# Mutating an antibody Fv against periplasmic beta-glucosidase

The target, from a bacterial periplasmic beta-glucosidase: MSYTQFKFGNLRLEKSRIKTGGTTRVKVDVTNKGTRAGDEIVQLYIRDKVSSVTRPVKELKGFKRVSLKPKETKTVILDIGKEQLAFHNIDYKYVVEPGEFDIMVGNSSRDEDLLKTTLTVN

The starting antibody Fv: VH: EVQLVESGGGLVQPGGSLRLSCAASGFTSDFGAMHWVRQAPGKGLEWVASIFLVVGHTSYADSVKGRFTISADTSKNTAYLQMNSLRAEDTAVYYCARDQQDGDVYIWPLKGLAYWGQGTLVTVSS VL: DIQMTQSPSSLSASVGDRVTITCRASQSVSSYLAWYQQKPGKAPKLLIYSASTLQSGVPSRFSGSRSGTDFTLTISSLQPEDFATYYCQQSFVYPLTFGQGTKVEIK

Co-folded model of the target and the binder:
């Protein structure tokens, strides 16, 4: 349990559309709302929304520690490239499928703790 | 002065249980994942399970899913492998290992397993 | 699962020889391949990660390369301490998988 409380906001992509093999960055603002300095672990989950699987599952693709003084806000940046976007298809091969991906950022894997935006791969 | 020390190995009957521990010291970051890798006598290396310490994310080999549970106590810098319903083919030296991590960021995929313990022998025999 | 196939399974060589070990992935692992050395009774030791990056403290006679899904470990001039078993391992996706090993023996 953290000694302070953090708020996530302003989830955004540098590029919301990329070609297969392209890269982008995801950015999120993290604010320490409490009176004590503390660390937060910013987690990146990605889900391939392509219908080649019946129920796409989010996967952990990265995380970063951010240290914040009381009331401080920092922007956290994580890179997204082909390695983070490769998922198994119906043939159980790991590929980057063109289509939409959920990009989810927060402090746990639970959907209610994650901000979400969409990355389109053409 | 990084160290990983496994313990808890021994002789156990088929169907039995055993709990392995991996105590870590000398690491300056908690961002690494702890891994269990086993090696049956005279055989190669087989990955068993992993846990990311700071976020608690786990993964398992199909051969152990439902029987083995990896866990960690970050206050003790220790990872555990609870092994249930043991079979003769689980006989192996069990190594704990830790991957490379840079500072305060992790981006999939994993790199190599840079740190290894000395191993603990598990023998499953009637 | 991604299968890692090493060849040869064993080889005999003399001190000073150039030794080459290959590892083929059943599908792309990008460059997320590591090489390990293991001596009898000891834990594996990481030699190379990311296909070609030499781990700190590993002698420069070791090198790695990638061509598609084929990976090569090269020892440019074999030394007495290099007689060991070598494993490749992909870390691109779970499950993490190892090759079956290559034993390098003294001739």
């Amino acid at each position: 349990m953290s000694y302070t409380q953090f708020k996530f906001g302003n989830l955004r992509l540098e590029k919301s559309r990329i070609k297969t093999g392209g890269t982008t960055r995801v950015k999120v603002d993290v604010t320490n709302k409490g009176t004590r300095a503390g660390d937060e672990i910013v987690q990146l989950y990605i889900r391939d929304k392509v219908s080649s699987v019946t129920r796409p599952v989010k996967e952990l693709k990265g995380f970063k520690r951010v240290s914040l003084k009381p009331k401080e806000t920092k922007t956290v940046i994580l890179d997204i490239g082909k390695e983070q976007l490769a998922f198994h298809n119906i043939d159980y091969k790991y590929v980057v499928e063109p289509g939409e991906f959920d990009i989810m950022v927060g402090n746990s894997s639970r959907d209610e703790d994650l901000l979400k935006t969409t990355l389109t791969v053409n | 002065e990084v160290q990983l020390v496994e313990s808890g190995g021994g002789l156990v009957q088929p169907g039995g249980s055993l709990r392995l521990s991996c105590a870590a010291s000398g690491f300056t970051s908690d961002f690494g994942a702890m891994h269990w890798v086993r090696q049956a006598p005279g055989k190669g290396l087989e990955w068993v399970a992993s846990i990311f310490l700071v976020v608690g994310h786990t993964s398992y080999a199909d051969s152990v899913k439902g029987r083995f549970t990896i866990s960690a106590d970050t206050s003790k810098n220790t990872a555990y492998l609870q092994m249930n319903s043991l079979r003769a083919e689980d006989t192996a030296v069990y190594y704990c290992a830790r991957d490379q991590q840079d500072g305060d960021v992790y981006i999939w995929p994993l790199k190599g397993l840079a740190y290894w313990g000395q191993g603990t022998l598990v023998t499953v025999s009637s | 699962d991604i299968q890692m196939t090493q060849s040869p399974s064993s080889l005999s060589a003399s001190v000073g020889d150039r030794v080459t070990i290959t590892c083929r992935a059943s599908q792309s692992v990008s460059s997320y391949l590591a090489w390990y050395q293991q001596k009898p009774g000891k834990a594996p030791k990481l030699l190379i990660y990311s296909a070609s990056t030499l781990q700190s403290g590993v002698p420069s006679r070791f090198s790695g390369s990638r061509s598609g899904t084929d990976f090569t470990l090269t020892i440019s001039s074999l030394q007495p301490e290099d007689f060991a078993t070598y494993y490749c391992q992909q870390s691109f996706v779970y499950p993490l998988t190892f090759g079956q090993g290559t034993k390098v023996e003294i001739k």

The site centres on the target strand from L60 to R65, with I41 and Q43 on one side and L78, E83, Q84 and Y92 to Y94 on the other. CDR-H3 runs along that strand, CDR-H1 and CDR-H2 gather around target F63, and the light chain reaches target E83 and Y94. Numbering is sequential along each chain.

All structures and effects on binding here are computed predictions, not measurements. Each trial mutates the parent, the best design so far, and only a variant that ranks better replaces it.

## CDR-H3 and its neighbours

Q: In the first trial, what does heavy-chain V105→Q/Y106→F do?

A: It ranks better and becomes the parent. Q105 still lies against target K64 and adds a hydrogen bond to it. F106 keeps the tyrosine's packing and backbone hydrogen bond with target F63, so the hydroxyl seems dispensable, although its contact with G62 lapses, as does that of heavy-chain I107 with target L78. Neither mutation can be credited separately.

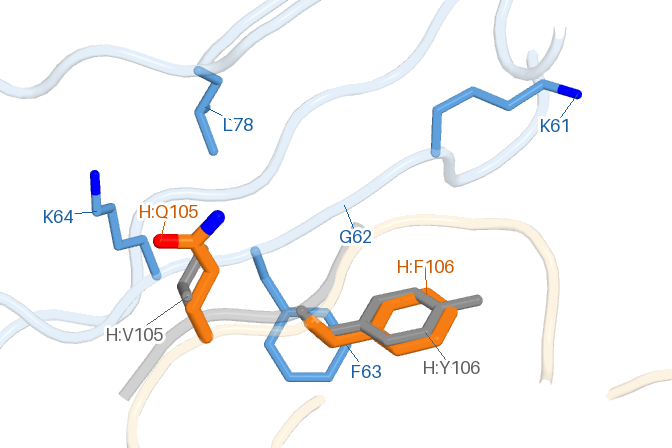
Heavy-chain V105→Q/Y106→F near target F63 and K64, with old side chains gray, new ones orange and target residues blue. These views use one predicted model apiece and draw its polar contacts as dashes; the discussion ignores those that don't recur across predictions.

Q: How does heavy-chain W108→F with light-chain F92→H fare?

A: The pair ranks far worse, with no reliable pose predicted. In the parent, W108 rests on target K61, pairs with its backbone and hydrogen-bonds to Q84, while F92 lies against target E83. A smaller ring at 108 or a more polar one at 92 could be responsible.

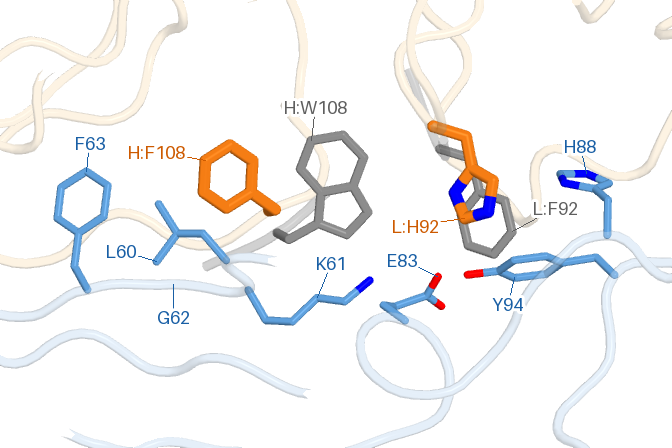
Heavy-chain W108→F and light-chain F92→H with target K61, E83 and nearby residues.

Q: What about heavy-chain W108→N alone?

A: This ranks far worse, and the complex cannot be placed with confidence. Asparagine could still make backbone hydrogen bonds, which suggests that the broad indole, lying along the hydrocarbon part of target K61, matters in itself.

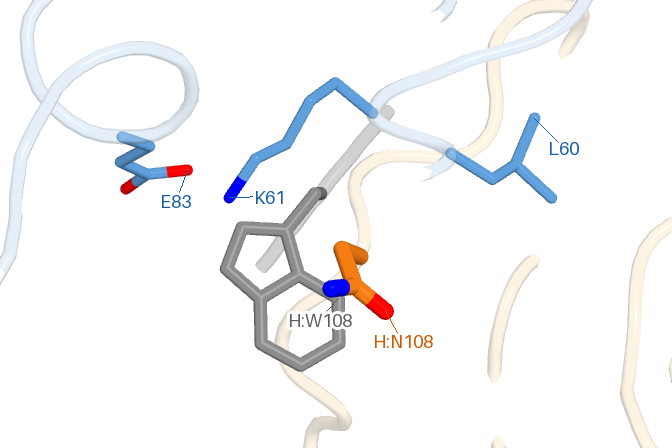
Heavy-chain W108→N beside target L60, K61 and E83.

Q: What follows from heavy-chain F106→E?

A: The design ranks far worse and has no dependable pose. Tyrosine and phenylalanine both offer target F63 an aromatic partner. Glutamate removes the ring and probably puts a charge where it is poorly solvated.

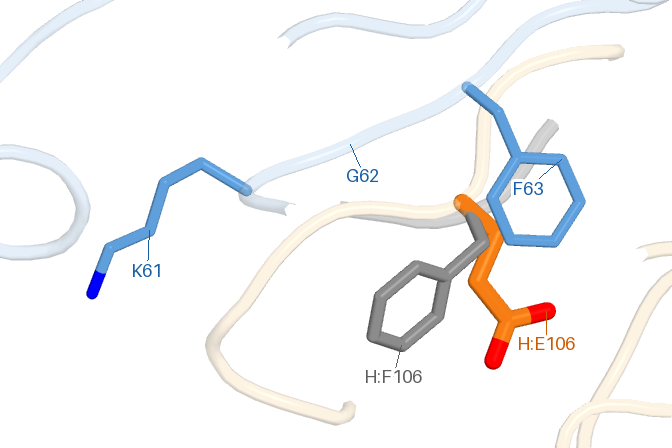
Heavy-chain F106→E beside target K61, G62 and F63.

Q: How does heavy-chain Q105→T compare?

A: It ranks better and is carried forward. Threonine gives up the hydrogen bond to target K64 but still packs there, and heavy-chain I107 regains target L78. That bond is evidently not required. A short, beta-branched side chain may suit the extended backbone, as the original valine perhaps did too.

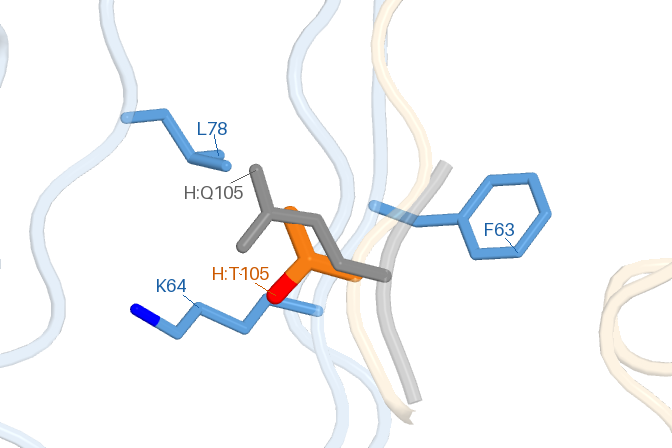
Heavy-chain Q105→T with target F63, K64 and L78.

Q: What happens with heavy-chain F31→N and light-chain S30→R?

A: Together they rank far worse, leaving the pose uncertain. F31 in CDR-H1 spans target I41, F63, K64 and R65, a surface too wide for asparagine to cover. S30 hydrogen-bonds to target E83, and arginine, though complementary in charge, may be too long. Their effects cannot be separated.

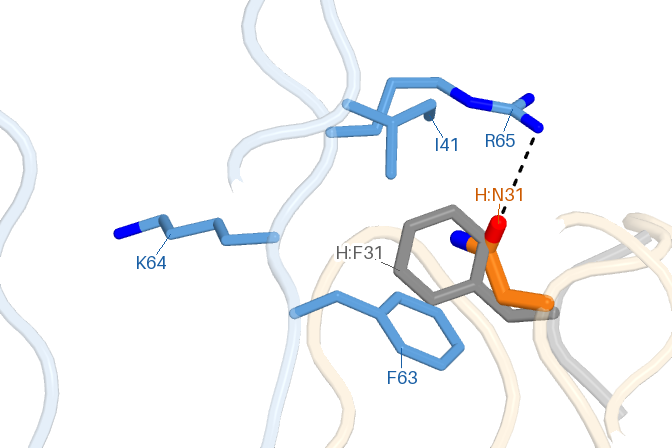
Heavy-chain F31→N among target I41, F63, K64 and R65.

Q: What is the effect of heavy-chain T105→P?

A: Proline ranks far worse, and no trustworthy pose emerges. Position 105 touches target K64 and sits between heavy-chain D104 and F106, which pair with the backbone of target R65 and F63. Unlike valine, glutamine or threonine, proline restricts the main chain and probably distorts this pairing.

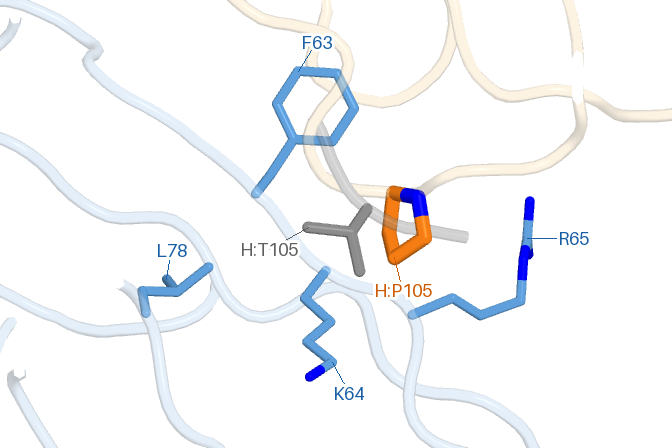
Heavy-chain T105→P, laid onto the parent's pose, near target F63, K64, R65 and L78.

## The rim of the interface

Q: Where does heavy-chain H57→F rank?

A: It ranks worse. Both rings at this CDR-H2 position touch target L60, so the greater hydrophobicity brings no new partner. Across the interface, light-chain S30 loses its hydrogen bond to target E83, though the contacts do not explain why.

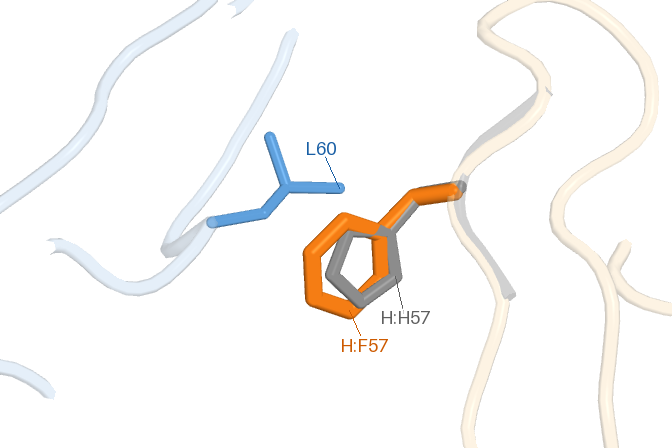
Heavy-chain H57→F next to target L60.

Q: And light-chain Q27→L?

A: The variant ranks worse. In the parent, this CDR-L1 glutamine hydrogen-bonds to the backbone of target Y92 and Y94 and leans on K93. Leucine cannot make those bonds and settles against target H88 and Y92. Light-chain S28 and F92 also pick up H88, but F92 leaves target E83, light-chain V93 leaves target Y94, and heavy-chain I107 leaves target L78. The amide seems to hold this edge in place.

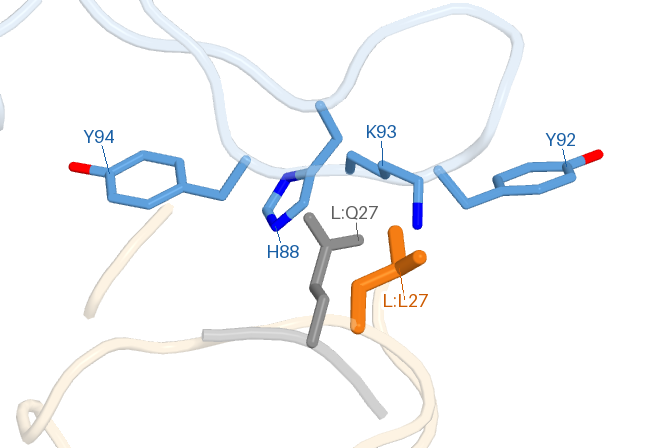
Light-chain Q27→L with target H88, Y92, K93 and Y94.

Q: What does heavy-chain P109→Y bring?

A: It ranks far worse, with no convincing pose. P109 sits against target E83, just past the paired stretch of CDR-H3. Tyrosine is much larger and frees the backbone, so crowding or a change in loop shape is plausible.

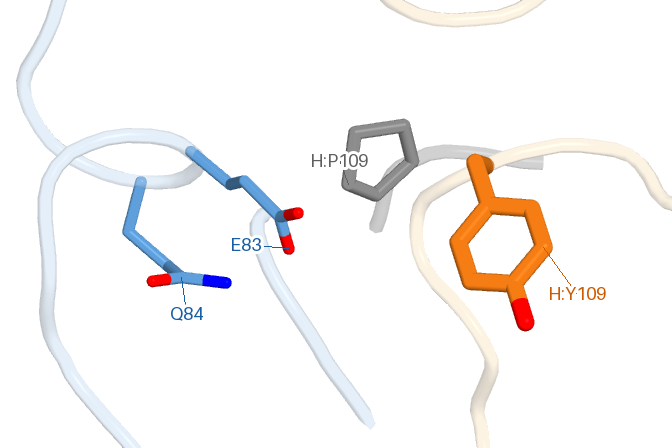
Heavy-chain P109→Y near target E83 and Q84.

Q: How does heavy-chain I107→P combined with light-chain Q27→R turn out?

A: The combination ranks far worse, and the pose shifts. P107 meets target F63 in place of L78 and Q84, while R27 trades the glutamine's hydrogen bonds for contact with target H88 and Y92. Heavy-chain D104 and F106 lose their backbone pairing, and T105 leaves target K64. Heavy-chain F52 and F106 gain target L60, and F106 also K61, apparently without compensating. Proline may disrupt the strand, but the arginine could contribute.

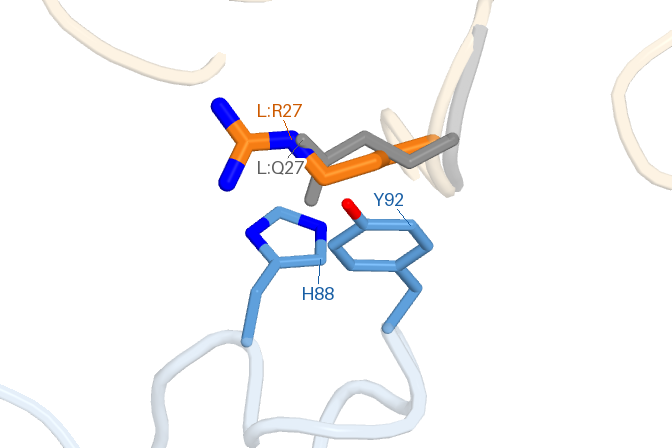
Light-chain Q27→R near target H88 and Y92, with the parent laid onto the new pose.

## The patches around target F63 and E83

Q: What comes of heavy-chain F31→Q with light-chain Y32→L?

A: They rank far worse and yield no secure pose. Two rings go at once: F31 from the patch around target I41 and F63, and Y32 from beside target E83. A flexible amide and a leucine may both replace flat surfaces poorly, but neither is tested alone.

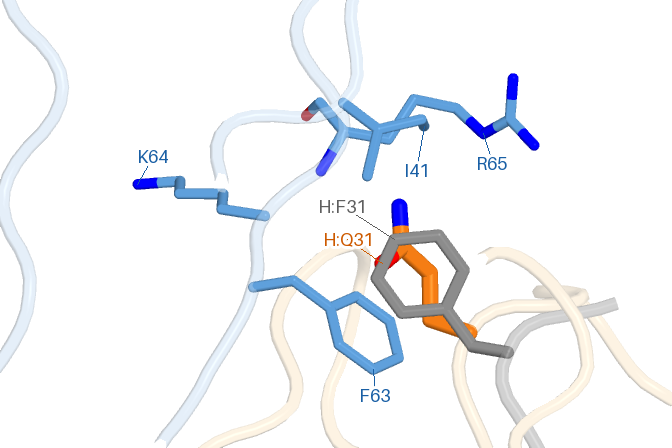
Heavy-chain F31→Q with target I41, F63, K64 and R65.

Q: What about heavy-chain V54→F/I107→A?

A: This trial ranks far worse, and the binder's placement is unreliable. V54 fits against target I41 and F63, where phenylalanine may be too bulky. Alanine probably falls short of target L78 and Q84, which I107 reaches. Either could account for the result.

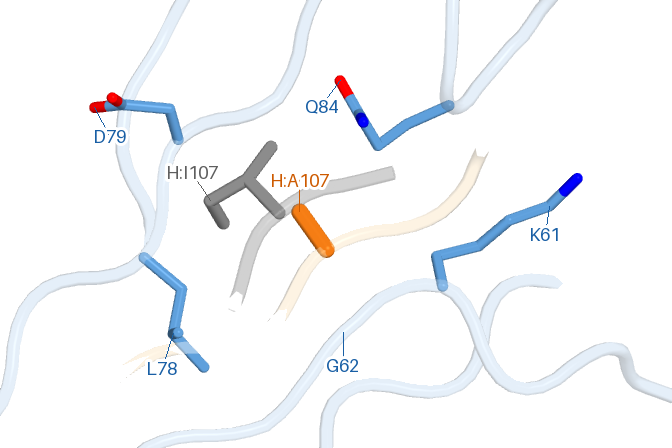
Heavy-chain I107→A near target L78, D79 and Q84.

Q: How does light-chain F92→D do?

A: It ranks far worse, with the pose unresolved. The CDR-L3 phenylalanine lies against target E83. Aspartate removes that surface and brings like charges together, so both lost packing and repulsion are likely.

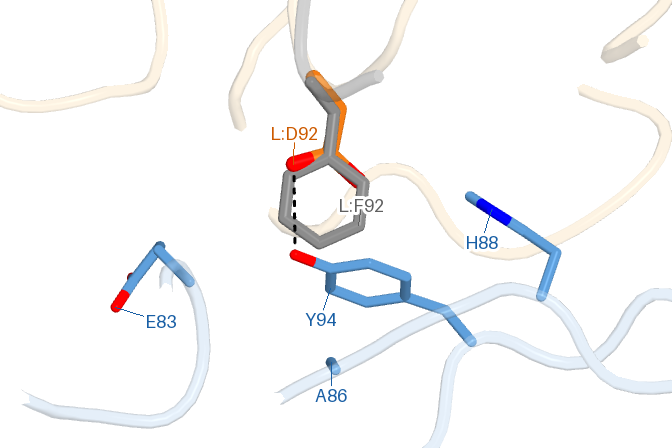
Light-chain F92→D with target E83, A86, H88 and Y94.

Q: What is the outcome of heavy-chain F52→H?

A: It ranks far worse, although histidine still touches target F63. Heavy-chain W108 gains target L60, G62 and F63, while heavy-chain H57 loses L60 and I107 loses L78. The smaller, more polar ring may support the surrounding packing less well, though the contacts do not fully explain so large a drop.

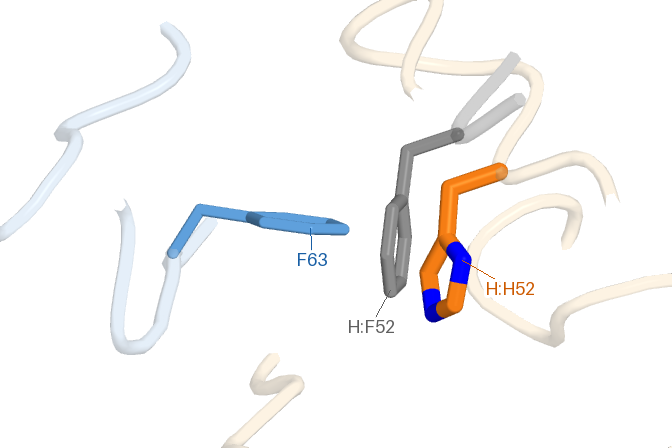
Heavy-chain F52→H against target F63.

Q: What happens with heavy-chain F31→I/W108→K?

A: The pair ranks far worse and gives no credible pose. Isoleucine is hydrophobic but lacks the flat face that F31 presents to the target's F63 patch. Lysine replaces the indole with a positive charge beside target K61. Replacing W108 alone has already proved costly, so this says little about isoleucine.

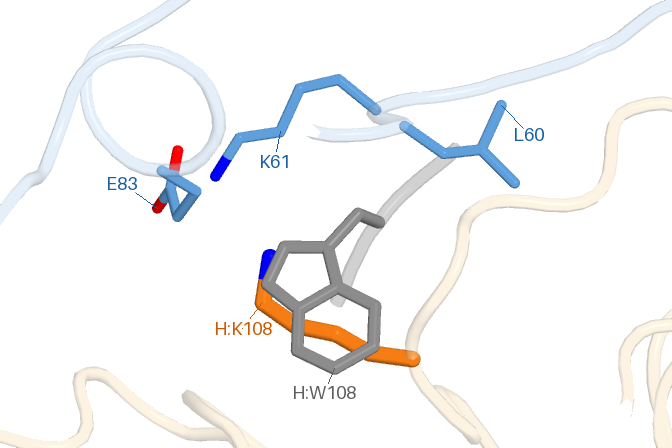
Heavy-chain W108→K, laid onto the parent's pose, near target L60, K61 and E83.

Q: And heavy-chain F52→D?

A: Aspartate ranks far worse, without a reliable pose. It puts a short, charged group where a ring met target F63. Together with the histidine result, this suggests that the position needs nonpolar bulk.

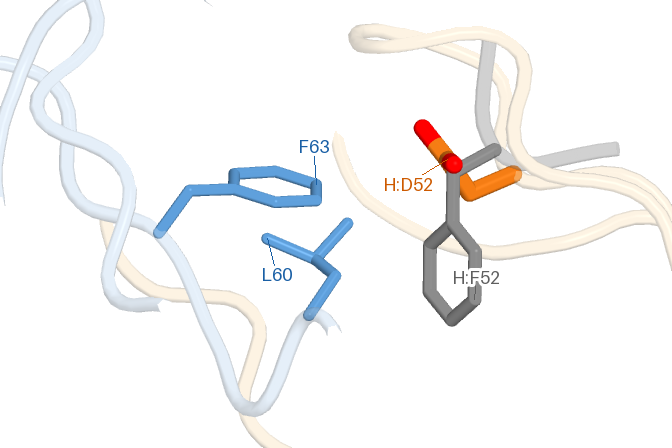
Heavy-chain F52→D near target L60 and F63.

## The whole interface

The best design carries heavy-chain V105→T/Y106→F and an unchanged light chain. It ranks far better than the start, and its predicted interface is confident.

Its sequence: VH: EVQLVESGGGLVQPGGSLRLSCAASGFTSDFGAMHWVRQAPGKGLEWVASIFLVVGHTSYADSVKGRFTISADTSKNTAYLQMNSLRAEDTAVYYCARDQQDGDTFIWPLKGLAYWGQGTLVTVSS VL: DIQMTQSPSSLSASVGDRVTITCRASQSVSSYLAWYQQKPGKAPKLLIYSASTLQSGVPSRFSGSRSGTDFTLTISSLQPEDFATYYCQQSFVYPLTFGQGTKVEIK

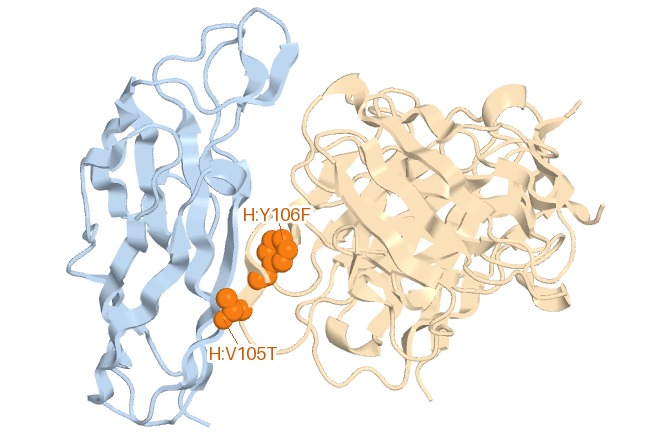
The final complex, target pale blue and binder pale orange, with side chains that differ from the start as orange spheres.

## What this target wants from a binder

The predictions favor a CDR-H3 whose heavy-chain D104, F106 and W108 pair with the backbone of target R65, F63 and K61. They prefer threonine to glutamine at 105, an aromatic ring at 106, tryptophan at 108 and proline over tyrosine at 109.

Target F63 appears to want nonpolar neighbours, notably heavy-chain F52 and F106. Heavy-chain F31, V54 and I107 also look worth keeping, though they change only in double mutants. At the rim, the predictions favor histidine over phenylalanine at heavy-chain 57, light-chain Q27 for hydrogen bonds to the target backbone, and light-chain F92 beside target E83.

They argue against proline within the paired strand, acidic residues near target F63 or E83, polar replacements for the central rings, and trading the rim's polar side chains for hydrophobic ones.